Biochemist: The target is a cyclophilin-like fold protein from an uncultured Bartonella species, and the binder is a 73-residue minibinder.

Target: MSAQTPSKDRQQNTITVVFLDDNKTCPIKLDDSKQARAFLKLLPLELSLSDFNGTEKIATLPKKLSLDEEPEGFEPKRGDVTYYIPWGNLAIFYKDFRYSEHLVHLGKLGDCMDNFPTGNNISIRIEAD

Starting binder: QNRYGKKFSSEELLEFFLEIVKKYGKELLAMDSEEKIKSFFLSYGNEHGLSMDETDIVYLMFKKFREIYLGLQ

This is the structural model for those sequences.
């Protein structure tokens, strides 16, 4: 296909995290996927992320993502932004973890993992660009 | 799959479930919202090193137990 892709489509694949304690920002590069587009439709969101299992920060989304196809699972890496289907949790990993069934990838955080220290709860706002 | 860390066996998850029922069952059965019940299981899973998927399995065991228990009332 030789047609040019409009730049607006690529910009809709990047969204912004605002850390409410200090107003610093960090991008999330969203996947080109149905689940990431469903997540995008929920924005803007304010979330209080809690530490879980020493590997991730989690928050329940106000509405479950509408998924036509359920991925089997995912093996997360540091920086991955994911969604755990059975509980409707957003999960942002700050450490690698093993393959987990029903975990779906939404996107990847930019270079801001210092804002995700072990043990801390974090208040954020996520905004569409 | 156990590629990078420990994954609890089905027997170990059952043991967690049985301990929860023994120690906290009365309290959990008295809870009046699924949100409160899920909050307990998140705290328990976090404290005992369960992943989200393992925590969900133990929670589902409790949901089934609760359905059976309430059906016997």
């Amino acid at each position: 296909m030789s047609a040019q892709t409009p730049s607006k489509d690529r910009q809709q694949n990047t969204i912004t995290v605002v850390f409410l304690d200090d107003n610093k920002t960090c991008p999330i590069k969203l996947d080109d996927s149905k689940q990431a587009r469903a997540f995008l439709k929920l924005l803007p969101l304010e979330l209080s992320l809690s530490d879980f299992n020493g590997t991730e920060k989690i928050a329940t989304l106000p509405k479950k993502l509408s998924l036509d196809e359920e991925p089997e699972g995912f093996e997360p890496k540091r920086g991955d932004v994911t969604y755990y289907i059975p509980w409707g949790n957003l999960a942002i990993f700050y450490k690698d973890f093993r393959y987990s069934e029903h975990l779906v990838h939404l996107g990847k955080l930019g270079d801001c993992m210092d804002n995700f220290p072990t043990g801390n709860n974090i208040s954020i706002r996520i905004e569409a660009d | 799959q156990n590629r990078y860390g420990k994954k609890f066996s089905s027997e170990e998850l059952l043991e967690f479930f049985l301990e929860i029922v023994k120690k906290y069952g009365k309290e959990l059965l008295a809870m009046d919202s699924e949100e409160k019940i899920k909050s307990f299981f998140l705290s328990y899973g976090n404290e005992h090193g369960l992943s989200m998927d393992e925590t969900d399995i133990v929670y589902l065991m409790f949901k089934k137990f609760r359905e059976i228990y309430l059906g016997l009332q």

What does the site look like?

Structural biologist: The target offers an aromatic patch of F52, Y84 and W87, with loops carrying N53, F97, R98 and E101. The binder meets it with helices 2 and 3, their connecting loop and its N-terminal loop. Every structure and outcome here is a model's prediction, not a measurement.

Biochemist: Call the best design so far the template. What does L42→W/N46→Q/M52→E do?

Structural biologist: Computed binding goes down sharply, leaving no reliable pose. In the template, binder M52 lies against target F52, Y84 and W87. Burying a charge there is probably costly, though the other mutations may contribute.

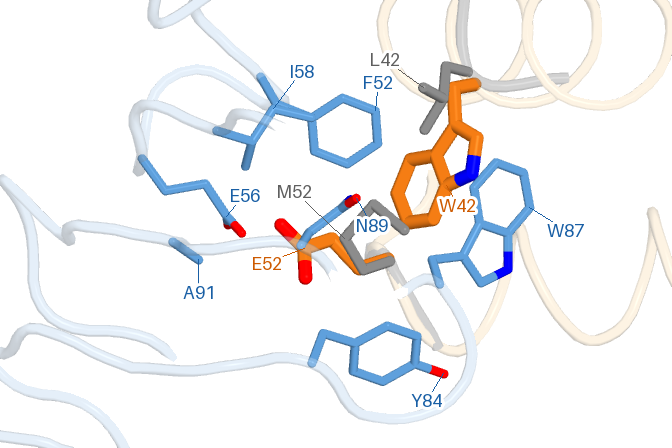
M52→E/L42→W laid onto the template's pose near target F52, Y84 and W87, with old side chains gray, new ones orange and target residues blue. Each close-up shows one of several predicted models, with close polar atoms joined by dashes; the text goes by what most predictions agree on, which may be fewer bonds.

Biochemist: And K6→S/K38→R/L42→Y?

Structural biologist: It ranks far worse and cannot be placed confidently. Binder K38 and L42 normally rest against target W87, which larger side chains may crowd.

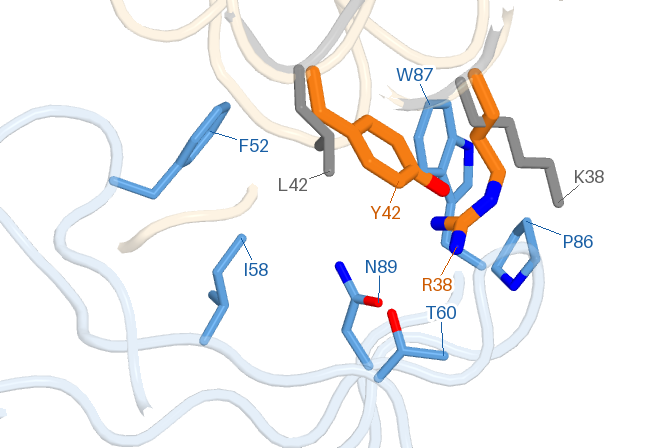
L42→Y/K38→R laid onto the template's pose near target F52, P86 and W87.

Biochemist: What about Q1→T/M52→V?

Structural biologist: The calculation strongly disfavors it, and the pose becomes uncertain. Binder Q1 has no lasting contact, so suspicion falls on M52→V. Short, branched valine probably cannot span the aromatic patch as flexible methionine does.

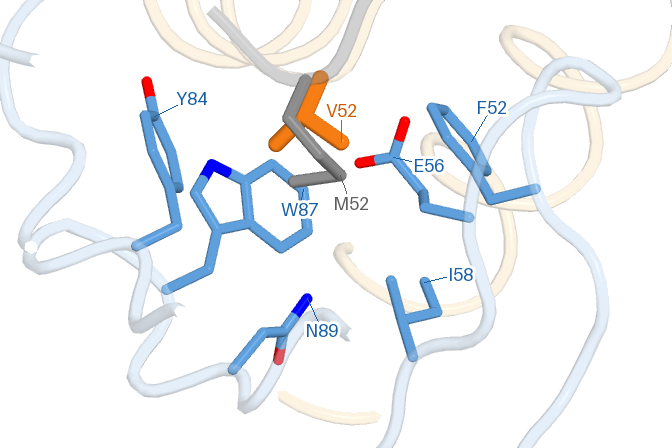
M52→V beside target F52, Y84 and W87.

Biochemist: How does K7→V/L42→V fare?

Structural biologist: By the model, it is far less likely to bind, with no settled pose. It removes binder K7's positive charge from beside target R98, but valine at binder position 42 may fall short of target W87.

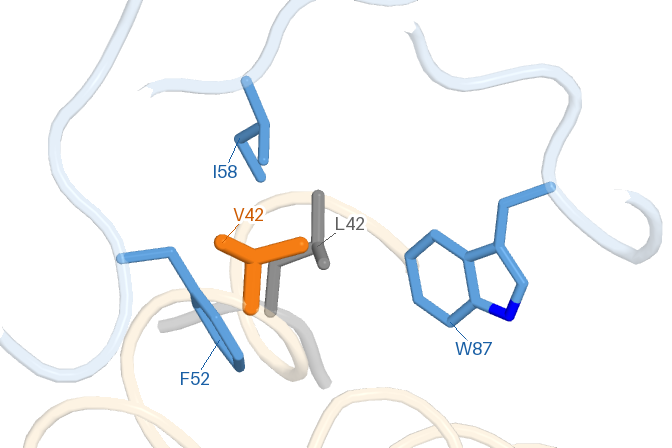
L42→V near target F52, I58 and W87.

Biochemist: And G45→I/M52→I/D56→L?

Structural biologist: That is predicted to destabilize the complex greatly, and no clear pose emerges. Leucine cannot make binder D56's hydrogen bond to target W87, and the branched isoleucines may fit poorly around target F52.

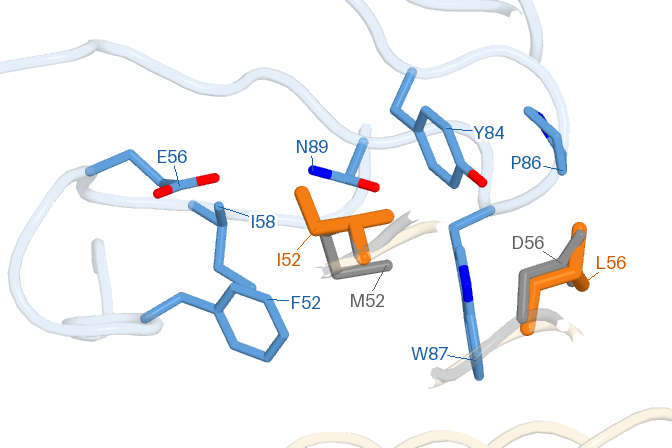
M52→I/D56→L with target F52, Y84 and W87.

Biochemist: What happens with N46→R/Y59→L?

Structural biologist: Computed binding drops steeply, without a dependable pose. Binder N46 touches target F52 and hydrogen-bonds to the target's N53 backbone, while binder Y59 leans on target W87. Arginine may be too long, or the tyrosine ring may be missed.

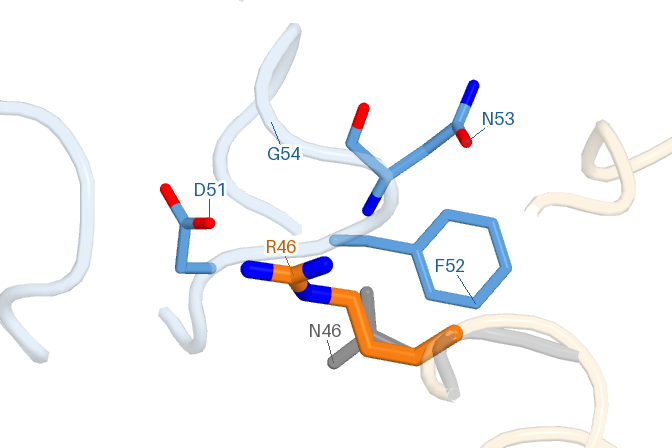
N46→R laid onto the template's pose near target F52 and N53.

Biochemist: And R3→K/D56→N/R66→K?

Structural biologist: It ranks about the same, so the template stays. Like aspartate, binder N56 touches target Y84 and hydrogen-bonds to target W87, suggesting that the charge is dispensable. Binder K3 only grazes the target, and K66 stays clear.

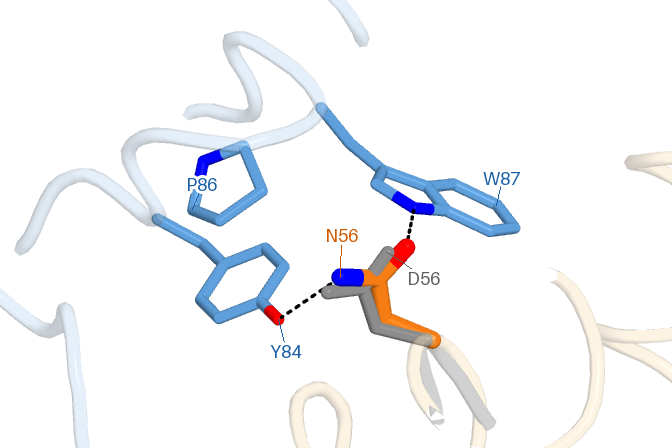
D56→N with target Y84, P86 and W87.

Biochemist: What of Q1→Y/L42→E/S51→Y?

Structural biologist: It is heavily disfavored by the calculation, and its placement is unresolved. Glutamate puts a charge where binder L42 meets target W87, while tyrosine replaces a serine that hydrogen-bonds to target R98. Either could hurt.

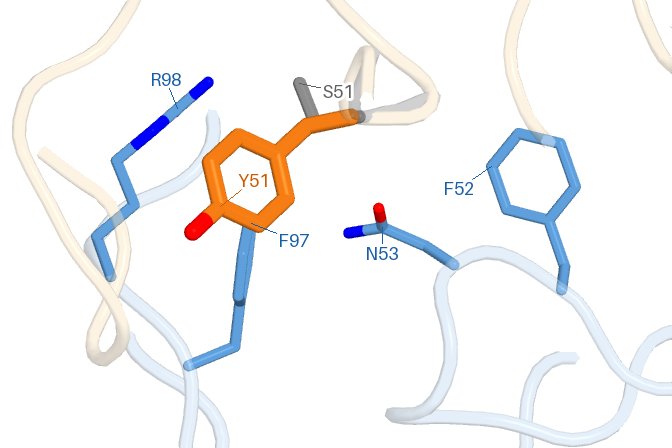
S51→Y laid onto the template's pose near target N53, F97 and R98.

Biochemist: How about K38→R/N46→S/I57→V?

Structural biologist: It ranks worse. Binder R38 still touches target W87, S46 keeps asparagine's contacts, and V57 makes no steady ones. Binder D53 trades its salt bridge with target R98 for a hydrogen bond to target Y84, but the contacts reveal no clear cause.

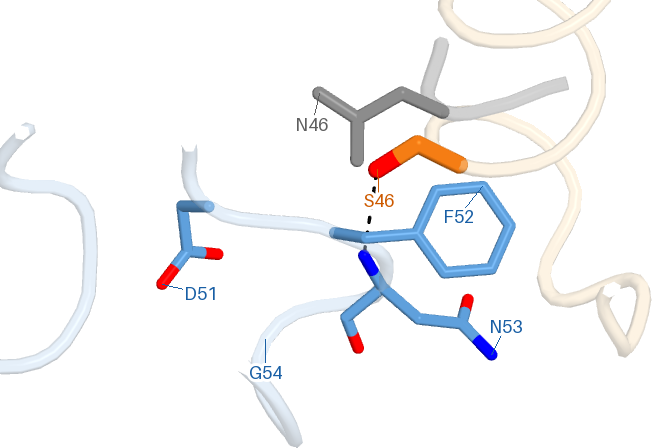
N46→S beside target F52 and N53.

Biochemist: And Y4→K/N46→S/D56→N?

Structural biologist: Computed binding goes up, and this variant becomes the template. Binder position 4 lets go of target E75 and R98, while binder S46 and N56 preserve their predecessors' contacts. Binder K7 leaves the like-charged target R98 for a salt bridge with E101, and binder L42 reaches target F52. That rearrangement may help, although K7 shifts similarly in the variant that ranks level. No mutation can be credited alone.

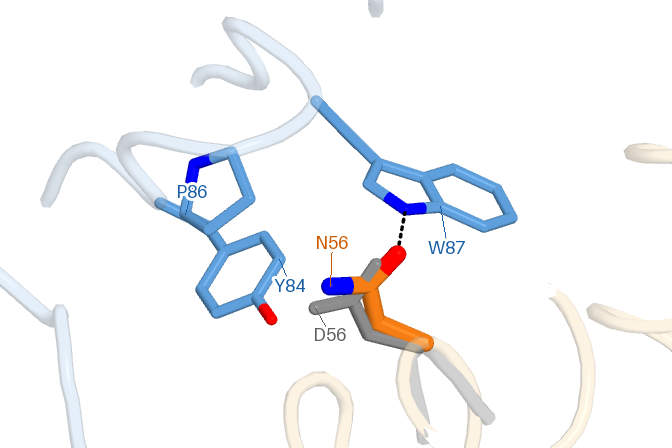
D56→N near target Y84, P86 and W87.

Biochemist: What does R3→Y/M52→Y do?

Structural biologist: It ranks far worse than the new template. Binder Y3 moves from target R98 to N53 and F97. Binder Y52 keeps the aromatic patch, reaches target I58 and hydrogen-bonds to target N89. These added contacts do not explain the loss.

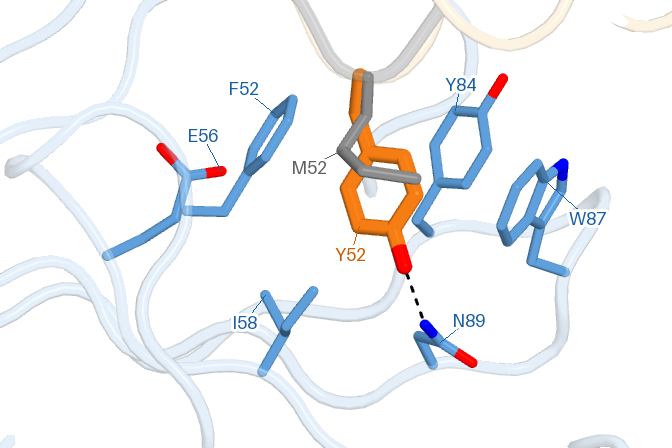
M52→Y among target F52, I58, Y84, W87 and N89.

Biochemist: And K7→Y/S51→L/Y59→W?

Structural biologist: The model finds binding much less likely and offers no firm pose. Tyrosine cannot keep binder K7's salt bridge to target E101, and the other mutations may crowd target F97 and W87.

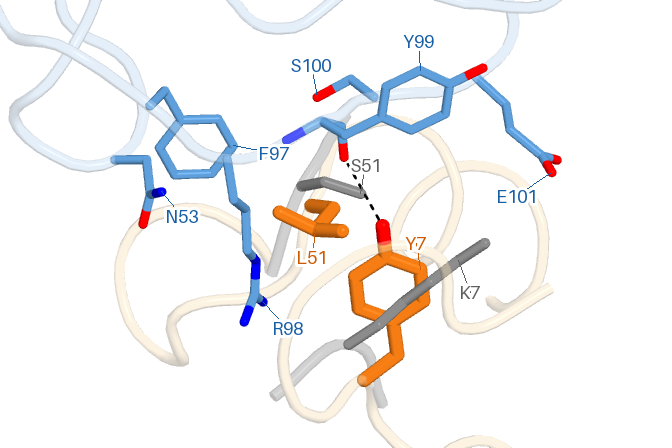
S51→L/K7→Y near target F97, R98 and E101.

Biochemist: What about L50→F/S51→Y/E54→L?

Structural biologist: Computed binding falls a long way, and the pose is uncertain. Leucine removes binder E54's salt bridge to target R98. The new rings may also disturb the binder loop lying against target N53 and F97.

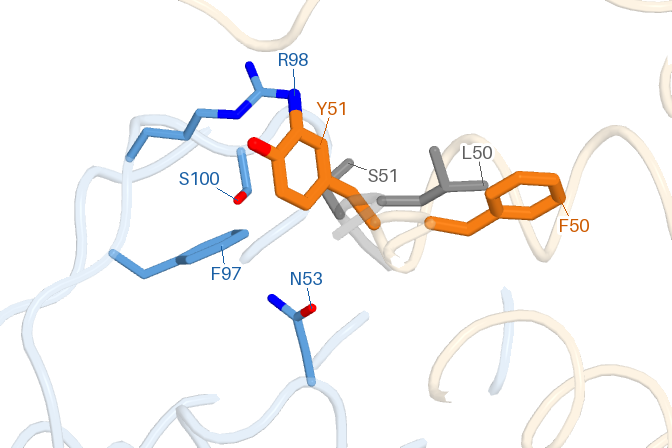
S51→Y/L50→F beside target N53, F97 and R98.

Biochemist: How does K6→F/H48→K fare?

Structural biologist: The calculation strongly favors it, making it the template. Yet binder F6 only brushes target R98 and E101, and K48, like both replaced residues, has no steady contact. Elsewhere, binder R3 takes over from K7 in pairing with target E101, binder K4 settles against target Y99, and the binder's G5 backbone hydrogen-bonds to target R98. Perhaps the N-terminal loop sits better, but the mutations' roles cannot be separated.

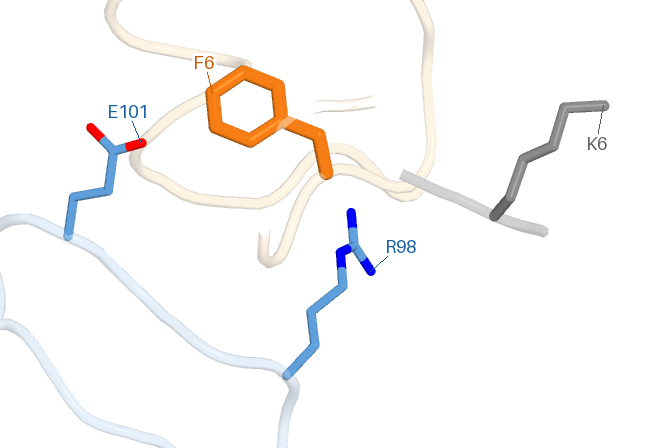
K6→F near target R98 and E101, with the old binder laid onto the new pose.

Biochemist: And K7→T/D53→Q/E54→K?

Structural biologist: It is predicted to destabilize the complex severely, leaving no trustworthy pose. In the template, binder D53 hydrogen-bonds to target Y84, S100 and the E101 backbone, a network that longer glutamine may disrupt. E54→K could also turn attraction to target R98 into repulsion.

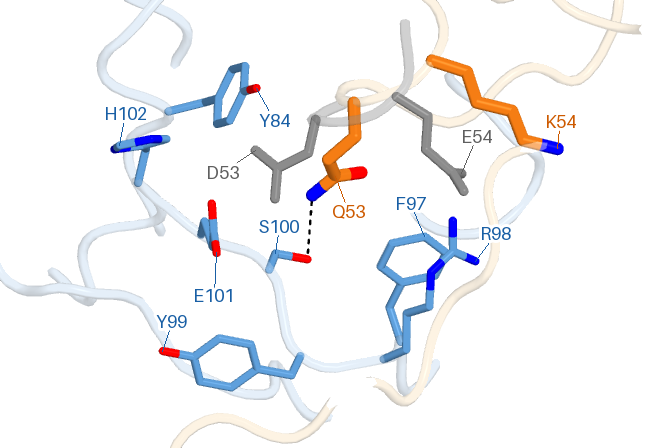
D53→Q/E54→K with target Y84, R98, S100 and E101.

Biochemist: What happens with R3→K/K38→R/S51→Y?

Structural biologist: It ranks far worse. Binder K3 loses the salt bridge to target E101. Binder R38 gains a hydrogen bond to the target's P86 backbone but approaches its positive K64. Binder Y51 adds contact with target N53, while binder S46 loses its hydrogen bond there. The polar losses and repulsion plausibly outweigh the gains.

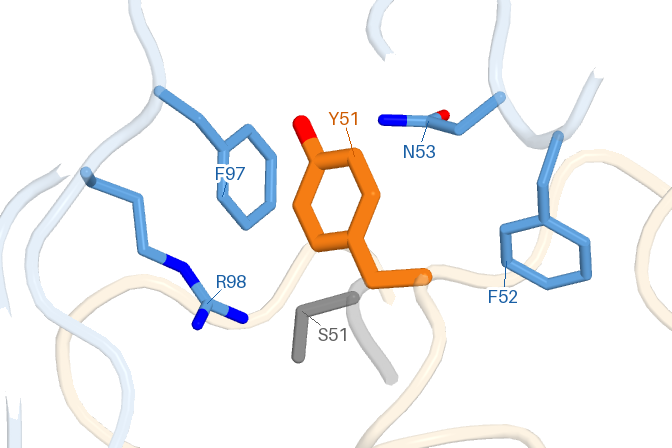
S51→Y beside target N53, F97 and R98.

Biochemist: Which design is best overall?

Structural biologist: The one carrying Y4→K/K6→F/N46→S/H48→K/D56→N, which ranks far better than the start and has a confidently predicted interface.

Final binder: QNRKGFKFSSEELLEFFLEIVKKYGKELLAMDSEEKIKSFFLSYGSEKGLSMDETNIVYLMFKKFREIYLGLQ

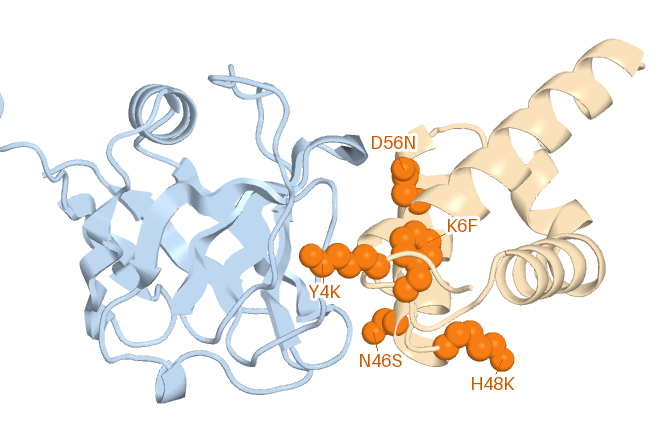
The final complex, with the target pale blue, the binder pale orange and side chains that differ from the start as orange spheres.

Biochemist: So what does this target want?

Structural biologist: The predictions favor covering its aromatic patch with flexible, nonpolar M52 and aliphatic L42, while binder K38, T55 and Y59 surround target W87. Binder position 56 suits a hydrogen-bonding asparagine or aspartate, and positions 46 and 51 suit small polar residues. Along the target's loops, they favor binder D53 for its hydrogen bonds, acidic E54 facing target R98, and a basic N-terminal residue facing target E101.

Because the mutations come in groups, these preferences are inferences. Still, every variant replacing binder L42, S51, M52, E54 or Y59 ranks far worse. The predictions argue against putting acids at binder positions 42 and 52, resizing those side chains, enlarging position 51 or removing the charge at position 54.